# Mutating an antibody against a Kocuria HTH luxR-type domain-containing protein

Target sequence: MSSGARDVTPDRLAGLSDREHEVAEGVARDLSNTRIAQDLYLSAPAVKTHVGRIVTELGIDNRVRLAIRVLESRQETTSG

Starting antibody Fv: VH: EVQLVESGGGLVQPGGSLRLSCAASGYTFTSYFMNWVRQAPGKGLEWVGMISVARSSARYNQKFKDRFTISVDKSKNTLYLQMNSLRAEDTAVYYCARSLDEYNPPTLAYWGQGTLVTVSS VL: DIQMTQSPSSLSASVGDRVTITCRASKTIKDYLAWYQQKPGKAPKLLIYSASTLQSGVPSRFSGSGSGTDFTLTISSLQPEDFATYYCQQTDSLPLTFGQGTKVEIK

Predicted structure:
């Protein structure tokens, strides 16, 4: 199906895979890599690798900024 | 050498139950994720579920919710699939598979040869 | 759920041919993709993981490429032992899902 222009709120997490979204959500909840791994049946090293890929993809440089980006994406529609 | 050997398949009536086993050897059993994958005759591959052996914590394809249970016995290096309320469409070869490494738990590097489950009257 | 669509469903080729099989994901899975080979009566065998990394012991005529939603398995020079069915699998998210398979027949 094709339609004309859509009203699309910018997705601050655009380009992330489903797994990467789940990891980013865990980071925003201030979970350790070990706890994220347990929740997502990954290993802690795998989570660390995912976090590294996510911060690079989003053009940010650390875990704290990732958490902030996730929180911003949840709130972007309320400022309208 | 990593070896995985499934057993416990056979003929079962609809509504019946069956427990499959997968004996693992040649590696540290608790260091990897284990999976069950099935293949109906002449059909493709379907993921049933996976378990973190270290945590004994499993996740399932929702298609099998409430009928199938994955568990491990760490002392015997054995993975199990308990199947209840079996239906004709559950007829398949069931494979156990071990994850590639700690970085790639969903990637299935080592497979057993499978055990056939036939569900028919 | 992430659907994986393979094409073609089957193909015939001669020994020595270059064979290309494609796999398309219904949403981006980046490089979280594996390829398996399955010969009749046998279990699947891992060929490639992370879209392009060759598993140990797999002949170098096998290669994988792609990222995002479109992926390719290539056999650079088909050998008689390559007669098999090939499956892609997304390794990104649960439930883990496979393509429907591509049967390669040797003429």
């Amino acid at each position: 199906m094709s339609s004309g222009a859509r009203d699309v709120t910018p997705d601050r997490l655009a380009g992330l895979s489903d797994r990467e979204h789940e990891v980013a959500e865990g980071v925003a909840r201030d979970l350790s890599n070990t706890r994220i791994a347990q929740d997502l049946y990954l290993s802690a090293p795998a989570v660390k690798t995912h976090v590294g890929r996510i911060v690079t993809e989003l053009g940010i440089d650390n875990r704290v900024r990732l958490a902030i980006r996730v929180l911003e994406s949840r709130q972007e529609t309320t400022s309208g | 050498e990593v070896q995985l050997v499934e057993s416990g398949g056979g003929l079962v009536q609809p509504g019946g139950s069956l427990r499959l086993s997968c004996a693992a050897s040649g590696y540290t059993f608790t260091s990897y994720f284990m999976n069950w994958v099935r293949q109906a005759p002449g059909k493709g591959l379907e993921w049933v579920g996976m378990i973190s052996v270290a945590r004994s914590s499993a996740r399932y394809n929702q298609k099998f919710k409430d009928r199938f249970t994955i568990s491990v016995d760490k002392s015997k290096n054995t993975l199990y699939l308990q199947m209840n309320s079996l239906r004709a469409e559950d007829t398949a070869v069931y494979y156990c598979a071990r994850s590639l490494d700690e970085y790639n738990p969903p990637t299935l590097a080592y497979w057993g040869q499978g055990t056939l489950v036939t569900v028919s009257s | 759920d992430i659907q994986m669509t393979q094409s073609p469903s089957s193909l015939s080729a001669s020994v020595g041919d270059r064979v290309t099989i494609t796999c398309r994901a219904s949403k981006t899975i980046k490089d979280y993709l594996a390829w398996y080979q399955q010969k009749p009566g046998k279990a699947p065998k891992l060929l490639i993981y992370s879209a392009s990394t060759l598993q140990s012991g797999v002949p170098s005529r096998f290669s994988g490429s792609g990222s995002g939603t479109d992926f390719t398995l290539t056999i650079s020079s088909l050998q008689p032992e390559d007669f098999a069915t090939y499956y892609c699998q997304q390794t990104d998210s649960l439930p883990l899902t496979f393509g429907q398979g591509t049967k390669v027949e040797i003429k």

All structures and binding effects here were computed, not observed.

## 1. Position H:106

With phenylalanine in place of H:Pro106, the antibody was predicted to bind more readily. (H: and L: mark its heavy and light chains, each numbered sequentially; unprefixed residues are the target's.) The proline, in CDR-H3, had made no steady contact. The new ring lay against Arg19, Tyr41 and Leu42, probably filling unused space, and L:Lys30 gained a hydrogen bond to the Gly15 backbone. This became our template, the design to beat.

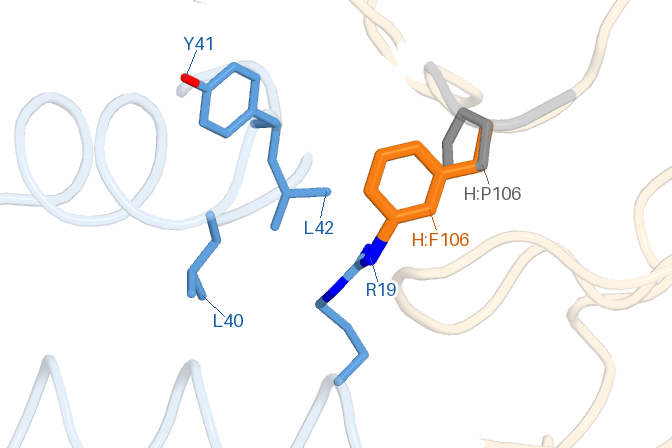
Phenylalanine in place of H:Pro106 near Arg19, Tyr41 and Leu42, with the old side chain gray, the new orange and the target blue. Here and below, any dashes link polar atoms that lie close in one sampled model; the text goes by what most predictions agree on, which may be fewer bonds.

## 2. Position L:92

Alanine in place of L:Asp92 shifted predicted binding sharply for the worse. This CDR-L3 aspartate had hydrogen-bonded to Ser17 and the backbone of Asp18 and Arg19, where a helix begins. A carboxylate suits the exposed amides there, which a methyl group cannot satisfy. No reliable pose emerged.

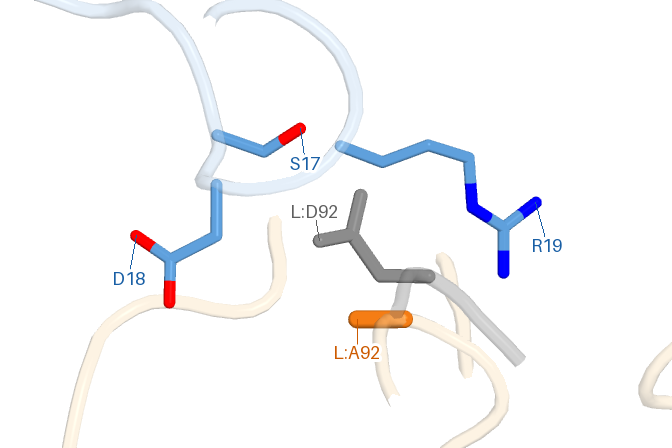
Alanine in place of L:Asp92, with Ser17, Asp18 and Arg19.

## 3. Position H:57

For isoleucine in place of H:Ser57, the computed verdict was unfavorable. The CDR-H2 serine had both touched Tyr41 and hydrogen-bonded to it. Isoleucine offered only a backbone hydrogen bond, and although H:Ser52 now met Tyr41, the small hydroxyl was apparently missed.

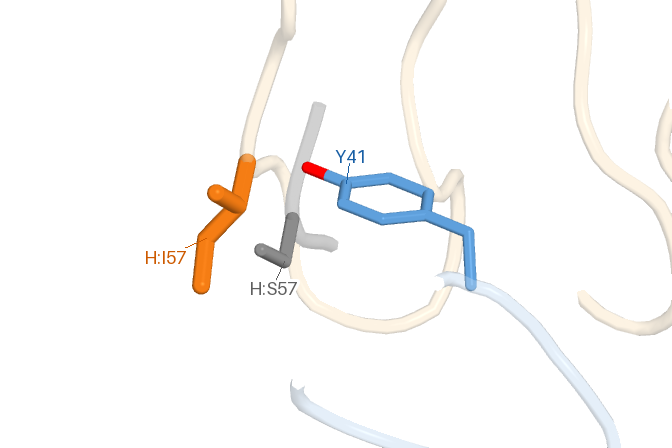
Isoleucine in place of H:Ser57, beside Tyr41.

## 4. Position H:58

Next door, lysine in place of H:Ala58 appeared to impair modelled binding. Its backbone still bonded to Tyr41, and L:Leu94 gained contact with that tyrosine, but H:Ser57 lost its hydrogen bond. Perhaps the long, charged side chain unsettled the loop.

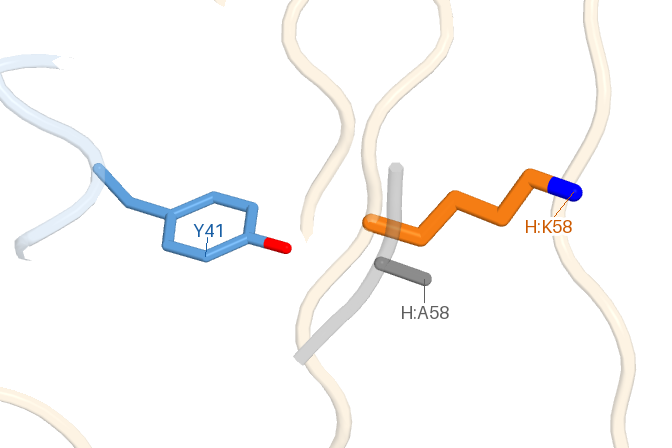
Lysine in place of H:Ala58, beside Tyr41.

## 5. Position L:29

With phenylalanine in place of L:Ile29, the antibody was expected to bind far less readily than the template. The isoleucine had only grazed Ser17, so its contacts hardly explain why no convincing pose remained. It may support CDR-L1 from within, where a ring could fit poorly.

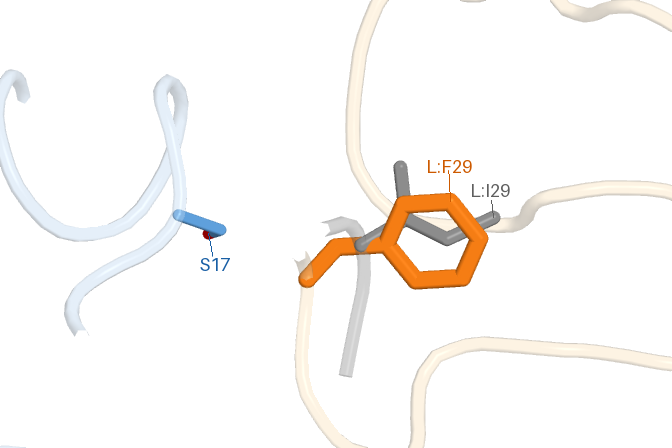
Phenylalanine in place of L:Ile29, near Ser17.

## 6. Positions H:33 and H:57

Tryptophan in place of H:Phe33, together with leucine in place of H:Ser57, set predicted binding far back. The CDR-H1 phenylalanine had rested on Tyr41 and Leu42, while the serine bonded to Tyr41. The variant could not be placed with confidence. Crowding is plausible, but we cannot blame either mutation alone.

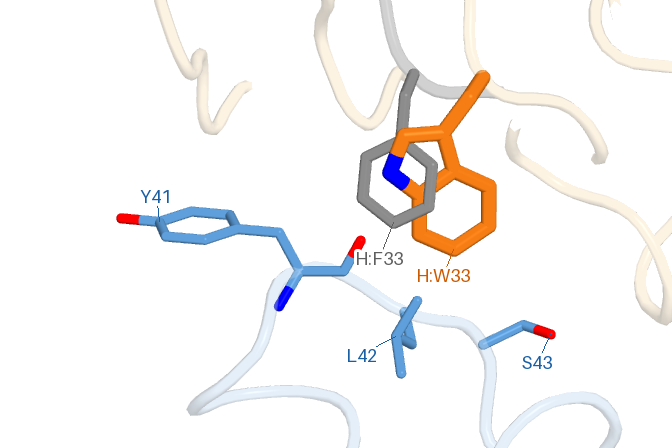
Tryptophan in place of H:Phe33, with Tyr41, Leu42 and Ser43.

## 7. Position L:32

For tryptophan in place of L:Tyr32, the prediction was favorable. Notice that this CDR-L1 position gave up its hydrogen bonds to His50 and Arg53, while staying against His50. Elsewhere, H:Tyr103 reached Ala46, and H:Ser52 took over from H:Ser57 in packing against Tyr41. A broader ring may suit this helical surface better than a hydroxyl does. The variant became the template.

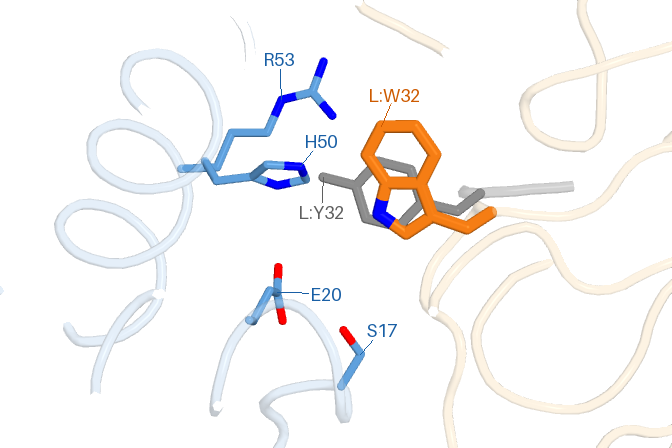
Tryptophan in place of L:Tyr32, with Ser17, Glu20, His50 and Arg53.

## 8. Position H:107

Aspartate in place of H:Thr107 seemed to weaken computed binding. Neither residue made lasting contact with the target from this spot in CDR-H3, so the contacts offer no explanation.

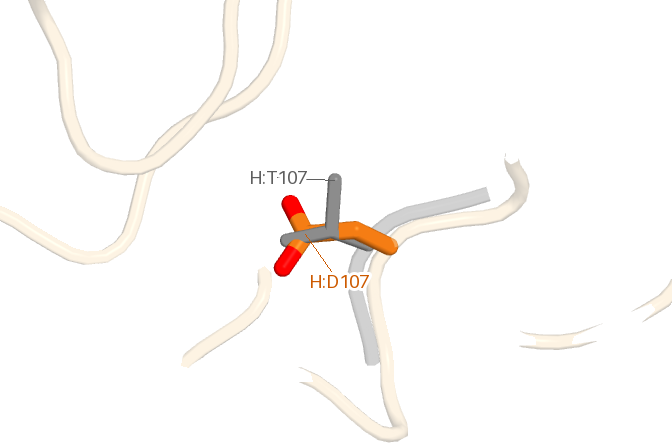
Aspartate in place of H:Thr107, with no target residue close enough to draw.

## 9. Positions L:92 and L:94

With tryptophan in place of L:Asp92 and asparagine in place of L:Leu94, predicted association fell far below the template's. No trustworthy pose was found. The pair removed both the carboxylate beside Ser17 and a hydrophobic partner of Tyr41. Trial 2 suggested that losing the aspartate could suffice, leaving the asparagine's effect unknown.

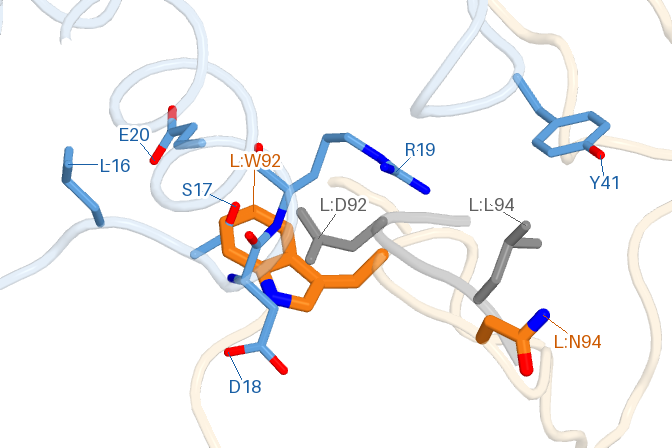
Tryptophan in place of L:Asp92 and asparagine in place of L:Leu94, overlaid on the template's pose near Ser17, Arg19 and Tyr41.

## 10. Positions H:33 and H:107

Asparagine in place of H:Phe33, combined with aspartate in place of H:Thr107, shifted predicted binding favorably. Position H:33 traded packing on Tyr41 and Leu42 for a hydrogen bond to the Tyr41 backbone. H:Asp107 still had no steady contact, and L:Asp92 came close to the like-charged Asp18. Since H:Asp107 alone had hurt this same template, asparagine was the likelier contributor, though it was never tried alone. Both mutations entered the template.

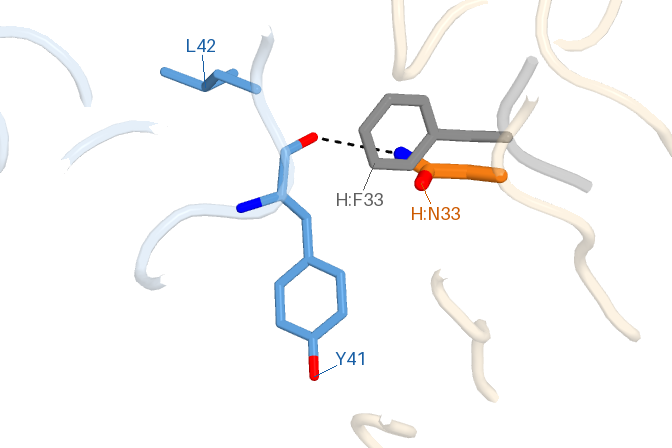
Asparagine in place of H:Phe33, with Tyr41 and Leu42.

## 11. Position H:102

For tyrosine in place of H:Glu102, the forecast was strongly unfavorable, with no dependable pose. This CDR-H3 glutamate had bonded to Ser43 through its backbone. Tyrosine has those same backbone atoms, so the effect may have come through loop shape or charge.

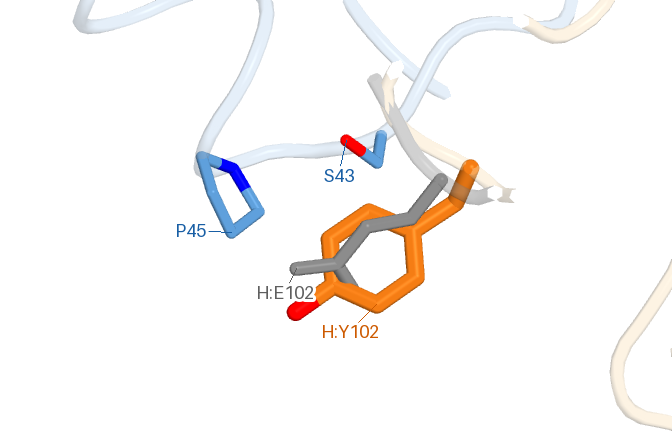
Tyrosine in place of H:Glu102, overlaid on the template's pose near Ser43 and Pro45.

## 12. Position H:106

Alanine in place of H:Phe106 appeared to impair predicted binding severely. Where the ring had spanned Arg19, Tyr41 and Leu42, alanine merely brushed Tyr41. H:Ser52, H:Arg55 and H:Ser57 lost interactions too, and new ones from H:Pro105, L:Asp31 and L:Thr91 did not compensate. The ring probably helped seat the surrounding loops.

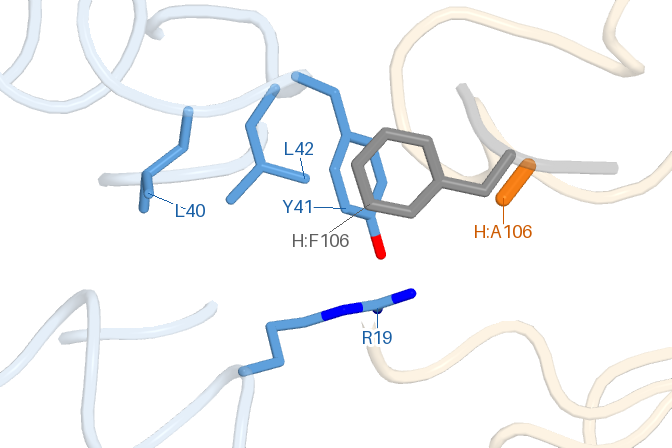
Alanine in place of H:Phe106, with Arg19, Leu40, Tyr41 and Leu42.

## 13. Position H:59

With methionine in place of H:Arg59, the antibody was predicted to bind about as readily as before. Both long side chains lay against Tyr41, suggesting that this CDR-H2 position supplied surface more than charge. We kept arginine.

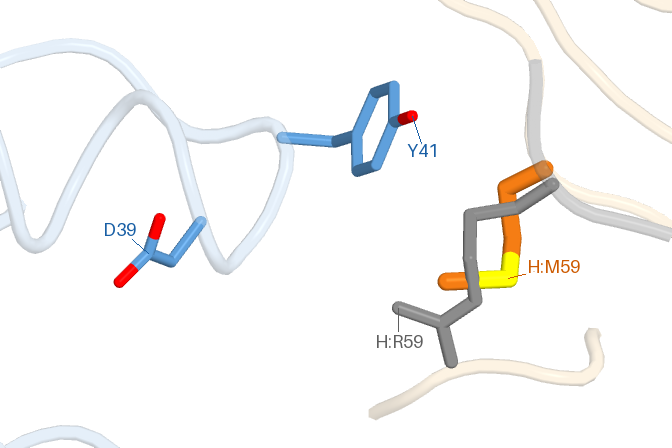
Methionine in place of H:Arg59, with Asp39 and Tyr41.

## 14. Position H:102

Threonine in place of H:Glu102 made modelled binding much worse. The antibody adopted a different pose: instead of bonding to Ser43, this position touched Gly26 and Val27 and hydrogen-bonded to Asp30. With both a large and a small neutral replacement faring badly, glutamate seemed to help maintain the original arrangement.

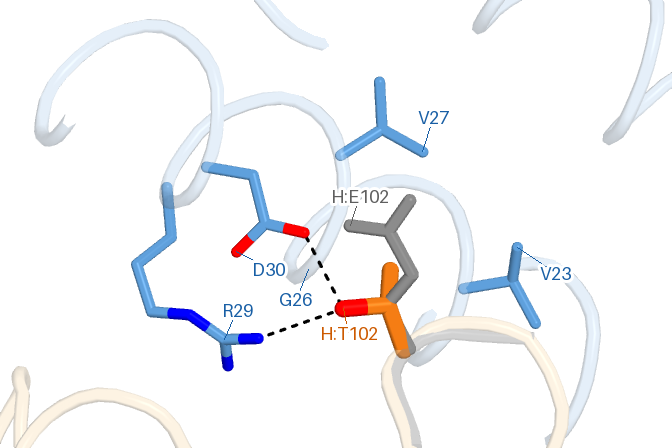
Threonine in place of H:Glu102, with template and variant superimposed near Gly26, Val27 and Asp30.

## 15. Position H:33

For leucine in place of H:Asn33, the prediction was essentially no effect. Packing on Tyr41 replaced the hydrogen bond to its backbone. H:Glu102 gained contact with Ser43, while H:Pro105 left Leu42 and H:Phe106 left Arg19. So that hydrogen bond looked dispensable, and modest size may have mattered more than polarity. Asparagine stayed.

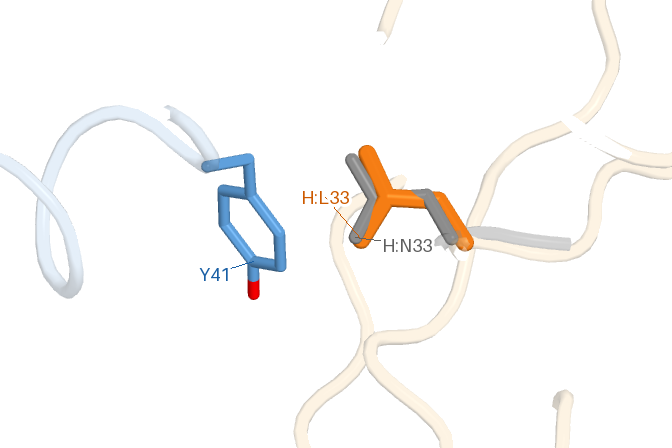
Leucine in place of H:Asn33, beside Tyr41.

## 16. Position H:58

Serine in place of H:Ala58 appeared to make little difference to computed binding. The backbone hydrogen bond to Tyr41 persisted, and a small side chain seemed to be accommodated where lysine had not been. We kept alanine.

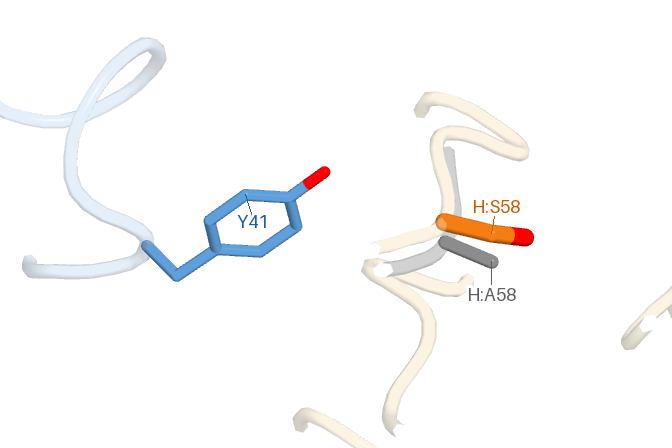
Serine in place of H:Ala58, beside Tyr41.

## 17. Position H:106

With aspartate in place of H:Phe106, the antibody was expected to associate far less readily, and no credible pose emerged. You might imagine a carboxylate pairing with Arg19, but the ring had also covered Tyr41 and Leu42. As with alanine, losing that broad nonpolar surface was the likely cost.

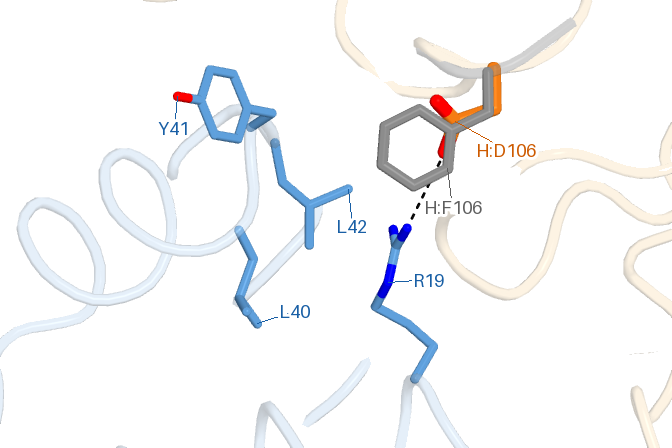
Aspartate in place of H:Phe106, with Arg19, Leu40, Tyr41 and Leu42.

## 18. Positions H:33 and H:55

Isoleucine in place of H:Asn33, with threonine in place of H:Arg55, shifted predicted binding unfavorably. Isoleucine swapped the hydrogen bond for packing on Tyr41. The CDR-H2 arginine had touched Gln38 and bonded to its backbone, whereas threonine held no contact. H:Ser57 and H:Glu102 gained packing, but H:Phe106 lost Arg19 and L:Leu94 lost Tyr41. Because leucine had been tolerated at H:33, we might suspect the missing arginine, although neither mutation was isolated.

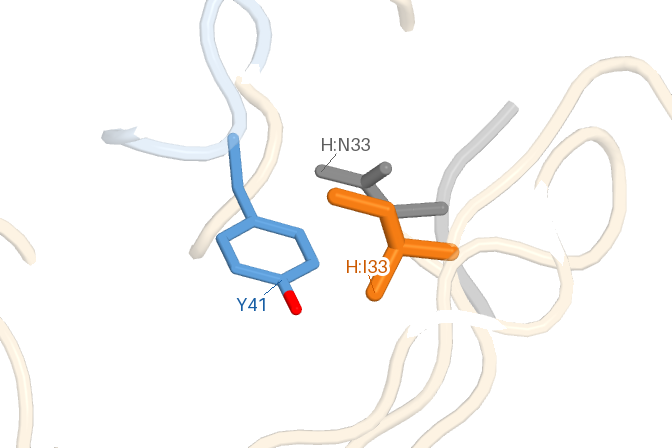
Isoleucine in place of H:Asn33, beside Tyr41.

## What this target wants

The best design came from trial 10 and carried H:Asn33, H:Phe106, H:Asp107 and L:Trp32. It was predicted to bind far better than the starting antibody, with moderate confidence in the interface.

Final sequence: VH: EVQLVESGGGLVQPGGSLRLSCAASGYTFTSYNMNWVRQAPGKGLEWVGMISVARSSARYNQKFKDRFTISVDKSKNTLYLQMNSLRAEDTAVYYCARSLDEYNPFDLAYWGQGTLVTVSS VL: DIQMTQSPSSLSASVGDRVTITCRASKTIKDWLAWYQQKPGKAPKLLIYSASTLQSGVPSRFSGSGSGTDFTLTISSLQPEDFATYYCQQTDSLPLTFGQGTKVEIK

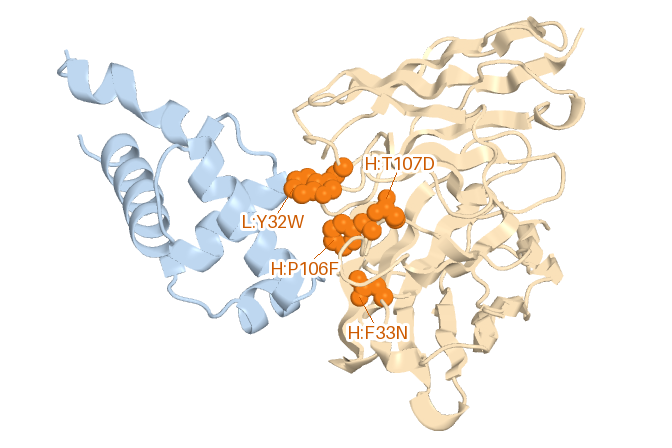
The whole final complex, with the target pale blue, the antibody pale orange and side chains that differ from the start as orange spheres.

So what did the predictions favor? Around the target's Tyr41 loop, they favored an aromatic ring at H:106, reaching Arg19 and Leu42 as well. Beside it, they favored a medium-sized residue at H:33, asparagine or leucine, a serine hydroxyl at H:57, and something small at H:58. At H:59, arginine and methionine served alike.

On the light chain, they favored aspartate at L:92 for Ser17 through Arg19, and tryptophan at L:32, which finally rested on Arg19, Glu20 and His50. Salt bridges from L:Lys27 to Asp18 and from L:Lys30 to Glu20 and Glu57 were present but untested.

The predictions argued most strongly against replacing L:Asp92 or H:Glu102, putting alanine or aspartate at H:106, placing phenylalanine at L:29, and enlarging H:33 and H:57 together.